# Changing a nanobody against Serratia fumarase D

The starting design is a nanobody (VHH) of 125 residues, and its target is fumarase D from Serratia. The model cannot place this nanobody on the target with confidence, so it has no dependable contacts to describe. All structures and binding outcomes here are computed by a model, not measured.

Target sequence, possibly one domain of the protein: MSSGFEDSKALYIGICTVVGDAFLALANEERETQKADVINELKTAITREGRDIGLDEARELAIEWLER

Starting nanobody: EVQLVESGGGVVQPGGSLRLSCAASGFSIRFYTMYWYRQAAGIERELIASIRNDGTTDYVDSVKGRFTISRDNSENTMYLQMNSLRAEDTGLYYCAKKTPEIDPESGTVDVYLYWGQGTLVTVSS

Modelled complex:
Amino acid sequence: MSSGFEDSKALYIGICTVVGDAFLALANEERETQKADVINELKTAITREGRDIGLDEARELAIEWLER
Amino acid sequence: EVQLVESGGGVVQPGGSLRLSCAASGFSIRFYTMYWYRQAAGIERELIASIRNDGTTDYVDSVKGRFTISRDNSENTMYLQMNSLRAEDTGLYYCAKKTPEIDPESGTVDVYLYWGQGTLVTVSS
């Protein structure tokens, strides 16, 4: 039996990583970063060739949470 | 909203076959690891098979060679082909994916399993 905390630690770290990456990618813009901008950056990141595809589930989970 | 709906369960004789379906809505299964679990009476749910977003599959020893997990991303549906069924395969079969939720103890986001309602498989003579 798995606990939610034990099974989820790697994915949680991944979620934080991909959200951080999205925010940093937006950080040079002339305006305040909004939640919608982070969502759009995550959606774009999933389409990039050469990305770490092992983080795609984390990207989708981040999008799922942020769209709530 | 996220939904998972299992179907395809039924009554079958030992040695028979069934194909289960897991229809997903509210998300795209192609990005997720998807899981099949089963639950026999009086036992906790057990993981039996998984398919990762890159297509990599994994199975517990008791079903290897008999069960095949697959998916059709265009139909947003996952399948479990069950062959050479045995009495011990009887149980309620669930599909699952990870979902983010607030952890009530820490107050932060964490990742849990989200389940469908299940479909019953009965293997009997």
């Amino acid at each position: 039996m798995s606990s939610g905390f034990e099974d989820s630690k790697a994915l949680y770290i991944g979620i934080c990583t991909v959200v951080g990456d999205a925010f940093l990618a937006l950080a040079n813009e002339e305006r305040e970063t909004q939640k919608a901008d982070v969502i759009n950056e995550l959606k774009t990141a999933i389409t990039r060739e050469g990305r770490d595809i092992g983080l795609d589930e984390a990207r989708e989970l981040a999008i799922e949470w942020l769209e709530r | 909203e996220v939904q998972l709906v299992e179907s395809g369960g039924g009554v079958v004789q030992p040695g028979g076959s069934l194909r289960l379906s897991c229809a997903a809505s509210g998300f795209s299964i192609r990005f997720y690891t998807m899981y099949w679990y089963r639950q026999a009476a009086g036992i906790e749910r057990e993981l039996i098979a998984s398919i990762r977003n890159d297509g990599t599959t994994d199975y517990v020893d008791s079903v290897k060679g008999r069960f095949t997990i697959s998916r059709d991303n265009s139909e947003n549906t996952m399948y479990l082909q069950m062959n050479s069924l045995r009495a011990e395969d009887t149980g309620l079969y669930y599909c699952a994916k990870k979902t983010p939720e607030i952890d009530p103890e820490s107050g932060t986001v964490d990742v849990y399993l989200y389940w469908g309602q299940g479909t019953l498989v009965t293997v009997s003579s």

Residues are numbered sequentially along each chain, without an antibody numbering scheme. CDR1, CDR2 and CDR3 are the nanobody's binding loops. Each step starts from the best design so far and is compared with it.

## Step 1: Lys98Leu

What happens when the binder's positively charged Lys98, in CDR3, becomes a nonpolar leucine?

Prediction: The change is expected to hurt and is dropped. Neither design has a reliable position on the target, so contacts cannot explain why.

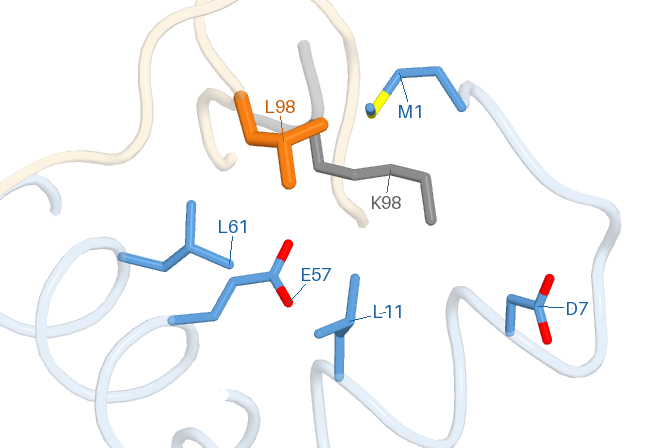
Lys98Leu, with the old side chain gray, the new one orange, and target Met1, Asp7, Leu11, Glu57 and Leu61 blue. In every panel, a dashed line is a polar contact in that particular model; only those that persist from model to model count as bonds in the text.

## Step 2: Tyr32Thr, Lys98Asp and Val109Glu

How does the binder fare with a small threonine for its CDR1 Tyr32 and acids for its CDR3 Lys98 and Val109?

Prediction: It scores below the starting design, which stays. Its placement remains uncertain, and no single change can be blamed.

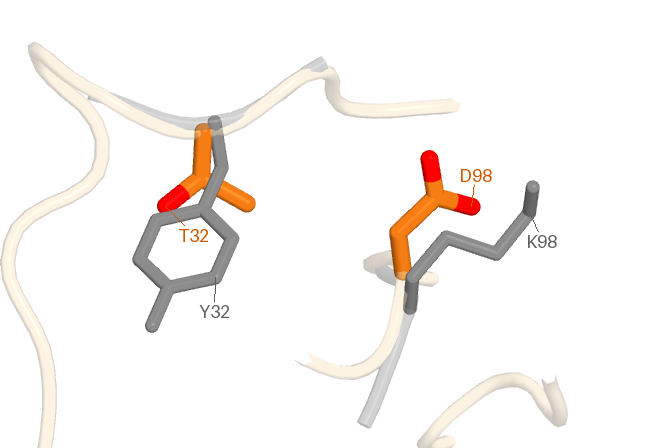
Tyr32Thr and Lys98Asp, with the earlier binder superimposed on the variant.

## Step 3: Phe31Ala, Pro100Arg and Val109Ala

The binder's Phe31 and Val109 shrink to alanine, while its Pro100 becomes a long, charged arginine. What follows?

Prediction: Predicted binding is weaker, and none of the changes is kept. No trustworthy arrangement emerges to suggest a cause.

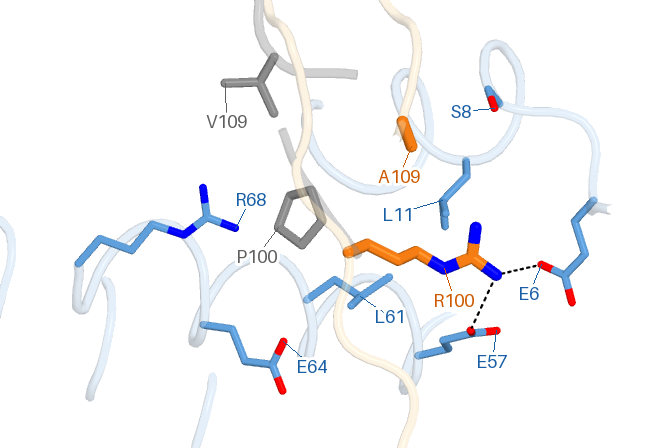
Pro100Arg and Val109Ala, with target residues including Ser8, Leu11, Leu61, Glu64 and Arg68.

## Step 4: Tyr32Gly

What if the binder's Tyr32 loses its side chain altogether?

Prediction: This variant is expected to be a weaker binder and is set aside. Glycine may loosen CDR1, but without a settled position on the target that is a guess.

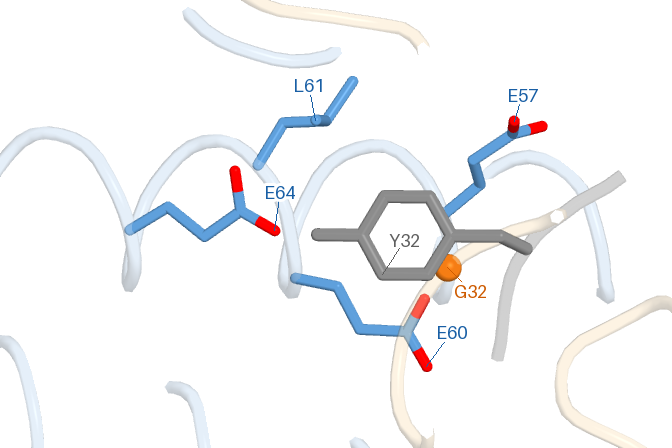
Tyr32Gly, with target Glu57, Glu60, Leu61 and Glu64.

## Step 5: Phe31Ile

Isoleucine keeps the binder's position 31 nonpolar but trades a flat ring for a branched chain. Does the shape matter?

Prediction: The variant scores below the starting design and is discarded. The model still cannot place the binder reliably, leaving the reason open.

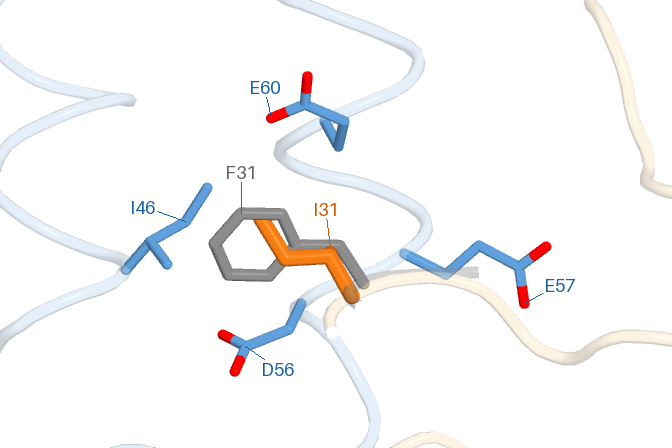
Phe31Ile, with target Ile46, Asp56, Glu57 and Glu60.

## Step 6: Pro100Val

The binder's Pro100 restricts the CDR3 backbone. What does valine, similar in size but without the ring, do there?

Prediction: Predicted binding is far stronger, and Pro100Val is carried forward. The nanobody now takes a defined position. Its Val100 rests against the target's helical Leu61 and Trp65, and its backbone at this position hydrogen-bonds to target Glu64 and Arg68.

Proline lacks a backbone NH, so replacing it probably allows new hydrogen bonding and a different loop shape, while valine suits the nonpolar patch.

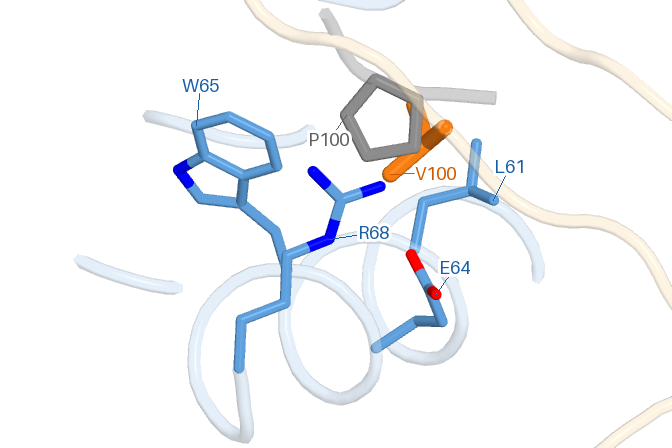
Pro100Val, with target Leu61, Glu64, Trp65 and Arg68.

## Step 7: Val109His

The binder's Val109 lies against target Leu11, Tyr12 and Ile15, with a backbone hydrogen bond to target Ser8. How does a larger, more polar histidine compare?

Prediction: The modelled interface deteriorates, so valine stays. His109 touches target Ser8 and Tyr12 and hydrogen-bonds to the Ser8 backbone, but gives up Leu11 and Ile15. Elsewhere, binder Val100 loses target Trp65, and binder Asn53 loses its hydrogen bond to target Arg51. This nonpolar helix face seems to suit valine better than a polar ring.

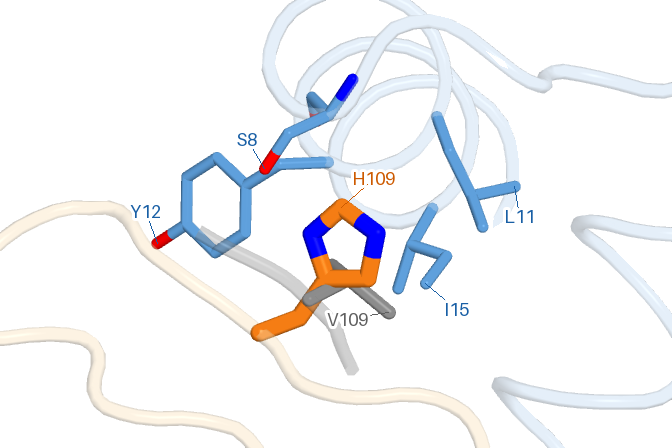
Val109His, with target Ser8, Leu11, Tyr12 and Ile15.

## Step 8: Lys97Ser

In CDR3, the binder's Lys97 forms a salt bridge with target Glu64. What happens with a short, neutral serine?

Prediction: The change is expected to hurt badly and is rejected. The model no longer finds a convincing placement, which suggests that the charge pair helps anchor the nanobody.

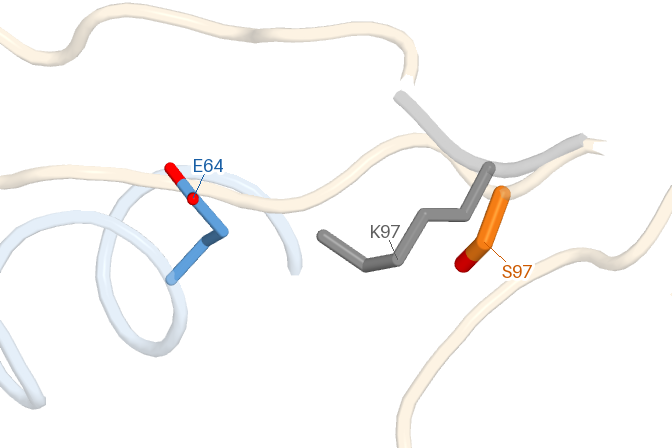
Lys97Ser, superimposed on the earlier design, with target Glu64.

## Step 9: Ser106Gly

The binder's Ser106, in CDR3, only grazes target Lys9. What does removing its side chain do?

Prediction: Predicted binding is about the same, and serine is retained. The Gly106 backbone hydrogen-bonds to target Lys9, and binder Val109 gains a backbone-to-backbone bond with target Ser8. Glycine's extra flexibility may offset these gains.

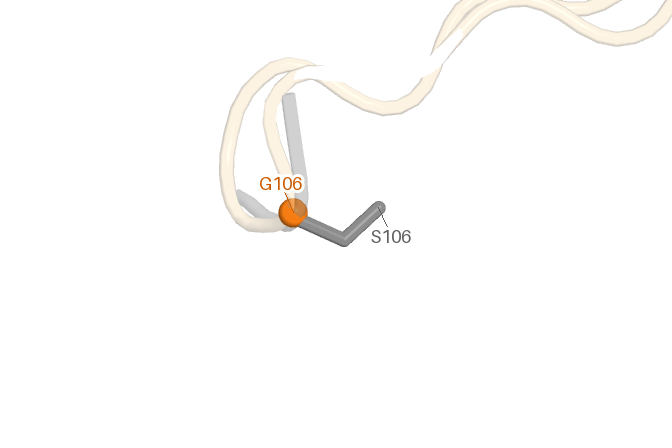
Ser106Gly in the binder.

## Step 10: Tyr32Arg

The binder's Tyr32 leans on target Glu60 and Glu64. How does a positively charged arginine fare in its place?

Prediction: This variant is expected to be a stronger binder and becomes the best design so far. Arg32 lies against target Glu64 and forms salt bridges with Glu64 and Glu67. Binder Val100 also gains contact with Glu64, and the binder's Ser106 backbone bonds to target Lys9, although binder Asn53 loses its bond to target Arg51. The likely benefit is a long, positive side chain complementing an acidic stretch of helix.

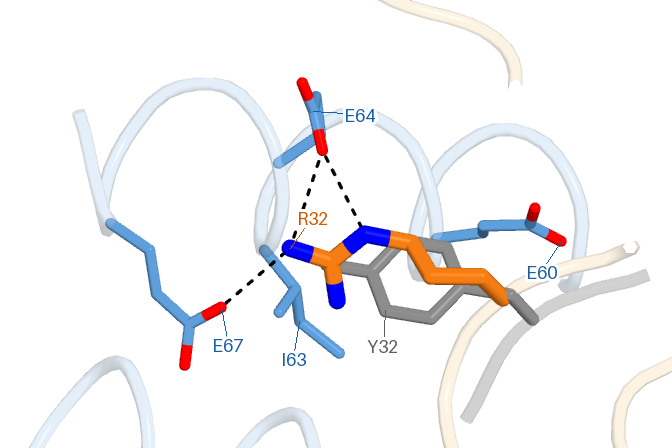
Tyr32Arg, with target Glu60, Ile63, Glu64 and Glu67.

## Step 11: Arg32Asn, Thr33Ile and Asn53Asp

Binder Arg32 pairs with target Glu64 and Glu67, Thr33 hydrogen-bonds to target Glu60 through side chain and backbone, and Asn53 in CDR2 touches target Ile46. What comes of changing all three?

Prediction: The variant scores far below the best design so far and is dropped. Asn32 merely brushes target Glu60. Ile33 contacts target Glu57 and Glu60 but keeps only the backbone hydrogen bond. Asp53 still touches Ile46, while bringing negative charge close to target Asp56 and Glu60. Lost salt bridges, lost hydrogen bonding and repulsion could each contribute.

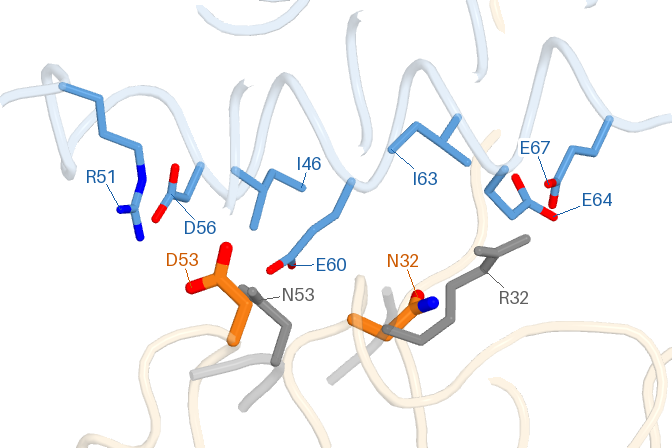
Asn53Asp and Arg32Asn, with target residues including Ile46, Asp56, Glu60, Glu64 and Glu67.

## Step 12: Val100Tyr

The binder's Val100 sits against target Leu61, Glu64 and Trp65. What does a large aromatic side chain do here?

Prediction: Predicted binding is far weaker, and valine remains. The nanobody's position becomes uncertain again, possibly because tyrosine is too bulky for the space.

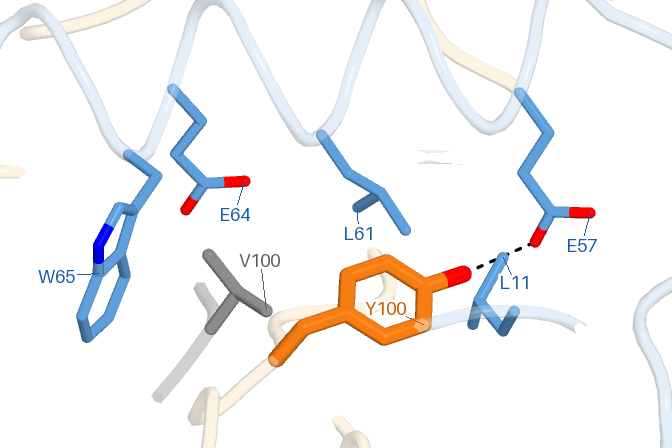
Val100Tyr, with target Leu11, Glu57, Leu61, Glu64 and Trp65.

## Step 13: Phe31Leu

The binder's Phe31 rests on target Lys43 and Ile46. How does leucine compare?

Prediction: Leucine is expected to hurt and is not kept. It holds those contacts and adds target Thr47, but binder Arg32 fits less closely against target Glu64, and binder Ser106 loses its bond to target Lys9. The local contacts do not explain the result; perhaps the ring helps seat the binder as a whole.

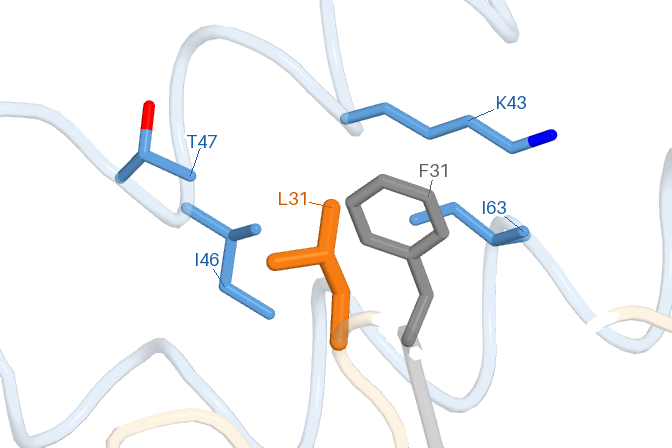
Phe31Leu, with target Lys43, Ile46, Thr47 and Ile63.

## Step 14: Arg30Thr, Lys97Glu and Val100Lys

Binder Arg30 just reaches target Thr47, Lys97 pairs with target Glu64, and Val100 contacts target Leu61, Glu64 and Trp65. What if the charge changes at all three positions?

Prediction: The modelled interface deteriorates sharply, leaving no dependable placement, and the changes are discarded. Glu97 probably repels target Glu64, and Lys100 would bring charge to a nonpolar patch, but the effects cannot be separated.

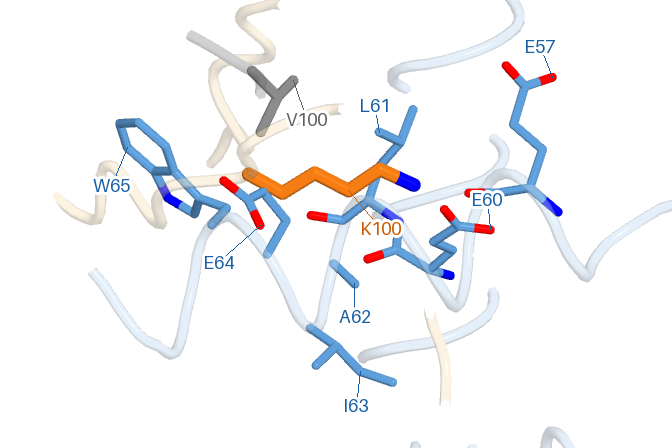
Val100Lys, superimposed on the earlier design, with target residues including Leu61, Glu64 and Trp65.

## Step 15: Val100Thr, Gly107Ala and Thr108Gln

Binder Val100, against target Leu61, Glu64 and Trp65, becomes a polar residue of similar shape. Binder Gly107 and Thr108, which skim the target around Ser8, Lys9 and Tyr12, both grow. What is the combined effect?

Prediction: The result is expected to be a much weaker binder and is set aside. Thr100 keeps target Leu61 and hydrogen-bonds to Glu64 and, through its backbone, Arg68, but loses Trp65. Ala107 meets target Tyr12 and Gln108 meets target Phe5, while binder Arg32 loses its salt bridge to Glu64. Reduced nonpolar contact at position 100 is one plausible cause among several.

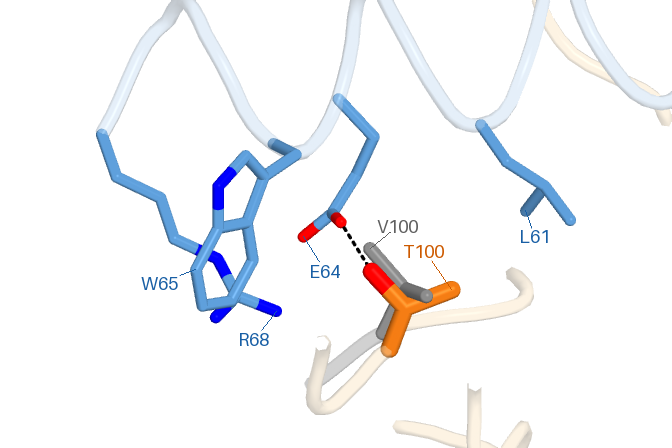
Val100Thr, with target Leu61, Glu64, Trp65 and Arg68.

## Step 16: Lys97Ala

Binder Lys97 still forms its salt bridge with target Glu64, now shared with binder Arg32. What does alanine at 97 do in this setting?

Prediction: Predicted binding is weaker, so lysine stays. Ala97 makes no steady contact, and the nanobody shifts. Its Phe31 leaves target Lys43 for Asp56 and Glu60, and its Arg32 trades target Glu67 for Glu60. Lys97 again appears to hold the binder in register, though the contacts do not establish why this loss is milder than with serine.

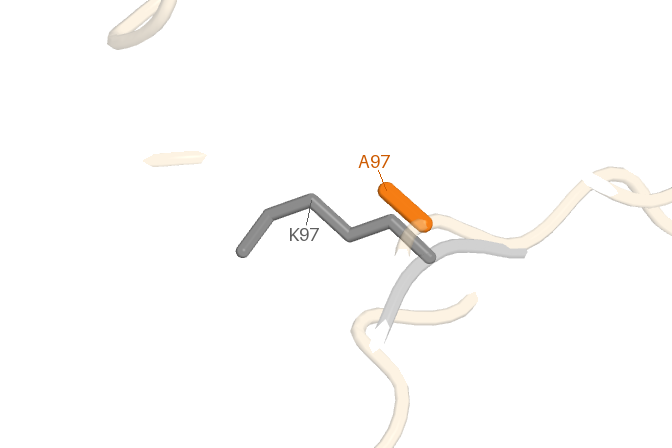
Lys97Ala, with the earlier binder superimposed on the variant.

## Step 17: Arg30Asp, Val100Leu and Pro104Val

Binder Arg30 and Pro104 make only glancing contact with target Thr47 and Tyr12, respectively, while Val100 lies against target Leu61, Glu64 and Trp65. What follows from reversing the charge at 30, lengthening the side chain at 100 and replacing the proline?

Prediction: The modelled interface improves, and all three changes are carried forward. Leu100 keeps valine's partners and makes a backbone hydrogen bond to target Arg68. Asp30 has no steady partner, and Val104 still only grazes Tyr12. Binder Val109 gains a backbone-to-backbone bond with target Ser8, while binder Asn53, Lys98 and Ile102 lose contact with target Ile46, Leu61 and Ile15, respectively.

Leucine may fill the patch more fully, but altered charge or loop shape could equally account for the gain.

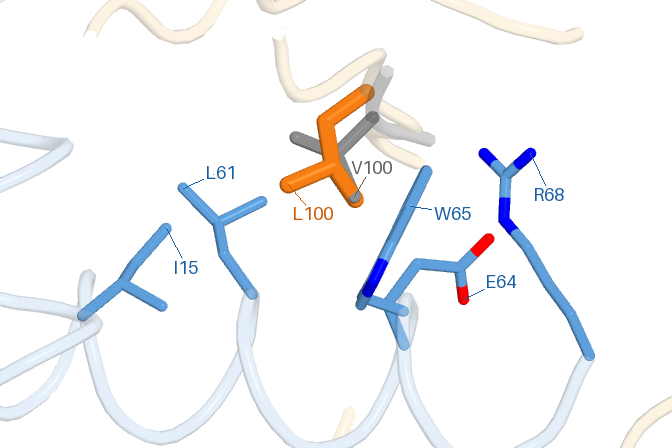
Val100Leu, with target Ile15, Leu61, Glu64, Trp65 and Arg68.

## Step 18: Arg32Lys, Leu100Val and Val111Leu

Binder Arg32 bridges target Glu64 and Glu67, Leu100 rests on target Leu61, Glu64 and Trp65, and Val111 lightly touches target Leu11 and Leu61. What happens when each becomes a close chemical relative?

Prediction: The variant scores below the best design so far and is not kept. Lys32 touches target Glu64 without forming salt bridges, Val100 keeps target Leu61 and Trp65 but loses Glu64, and Leu111 settles against target Leu11 and Leu61. The lost salt bridges may outweigh the added nonpolar contact, although no change is isolated.

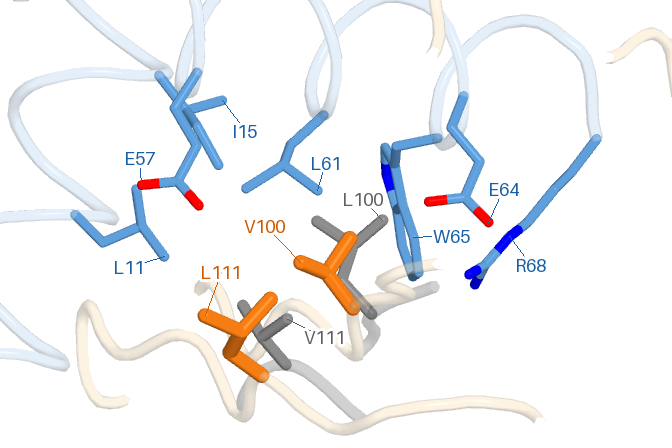
Leu100Val and Val111Leu, with target residues including Leu11, Leu61, Glu64 and Trp65.

## The best design and what the target wants

The best design comes from step 17 and differs from the start by Arg30Asp, Tyr32Arg, Pro100Leu and Pro104Val. Its predicted binding is far stronger than the starting design's, though the model has only moderate confidence in the interface.

Final nanobody: EVQLVESGGGVVQPGGSLRLSCAASGFSIDFRTMYWYRQAAGIERELIASIRNDGTTDYVDSVKGRFTISRDNSENTMYLQMNSLRAEDTGLYYCAKKTLEIDVESGTVDVYLYWGQGTLVTVSS

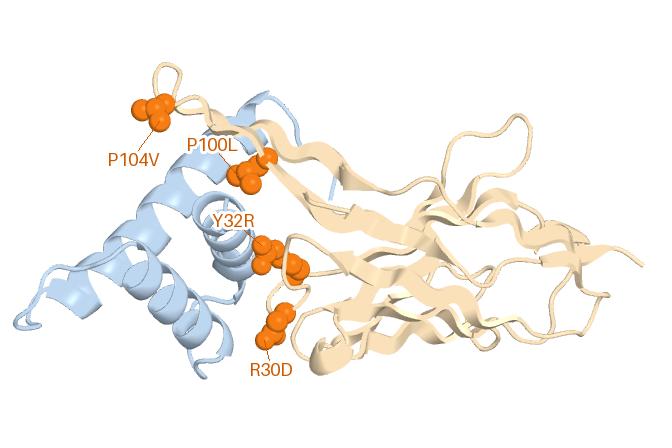
The whole final complex, with the target pale blue, the binder pale orange and the side chains that differ from the start as orange spheres.

The predictions favor a medium-sized, nonpolar side chain at binder position 100, against target Leu61 and Trp65. Valine there gives a large gain by itself; leucine appears in the best design but is never tested alone. Nearby, binder Ile102 contacts target Tyr12 and Trp65, and Val109 covers target Leu11, Tyr12 and Ile15 while its backbone bonds to Ser8. In CDR1, Phe31 lies on target Lys43 and Ile46 and is preferred over leucine or isoleucine.

Around these contacts, the predictions favor complementary charges. Binder Lys97 pairs with target Glu64, and binder Arg32 with Glu64 and Glu67, each supported by single changes. The final model also pairs binder Lys98 with target Glu57 and binder Glu101 with target Arg68. Binder Thr33 hydrogen-bonds to target Glu60, and binder Thr99 to target Glu64 and Arg68.

In the binder, the predictions argue against proline or tyrosine at 100, a short neutral residue at 97, leucine at 98, glycine at 32 and histidine at 109. With less certainty, because the changes come in groups, they also discourage polar or charged residues at 100, asparagine or lysine in place of Arg32, and acids at 53, 97 or 98, which face the target's own acidic residues.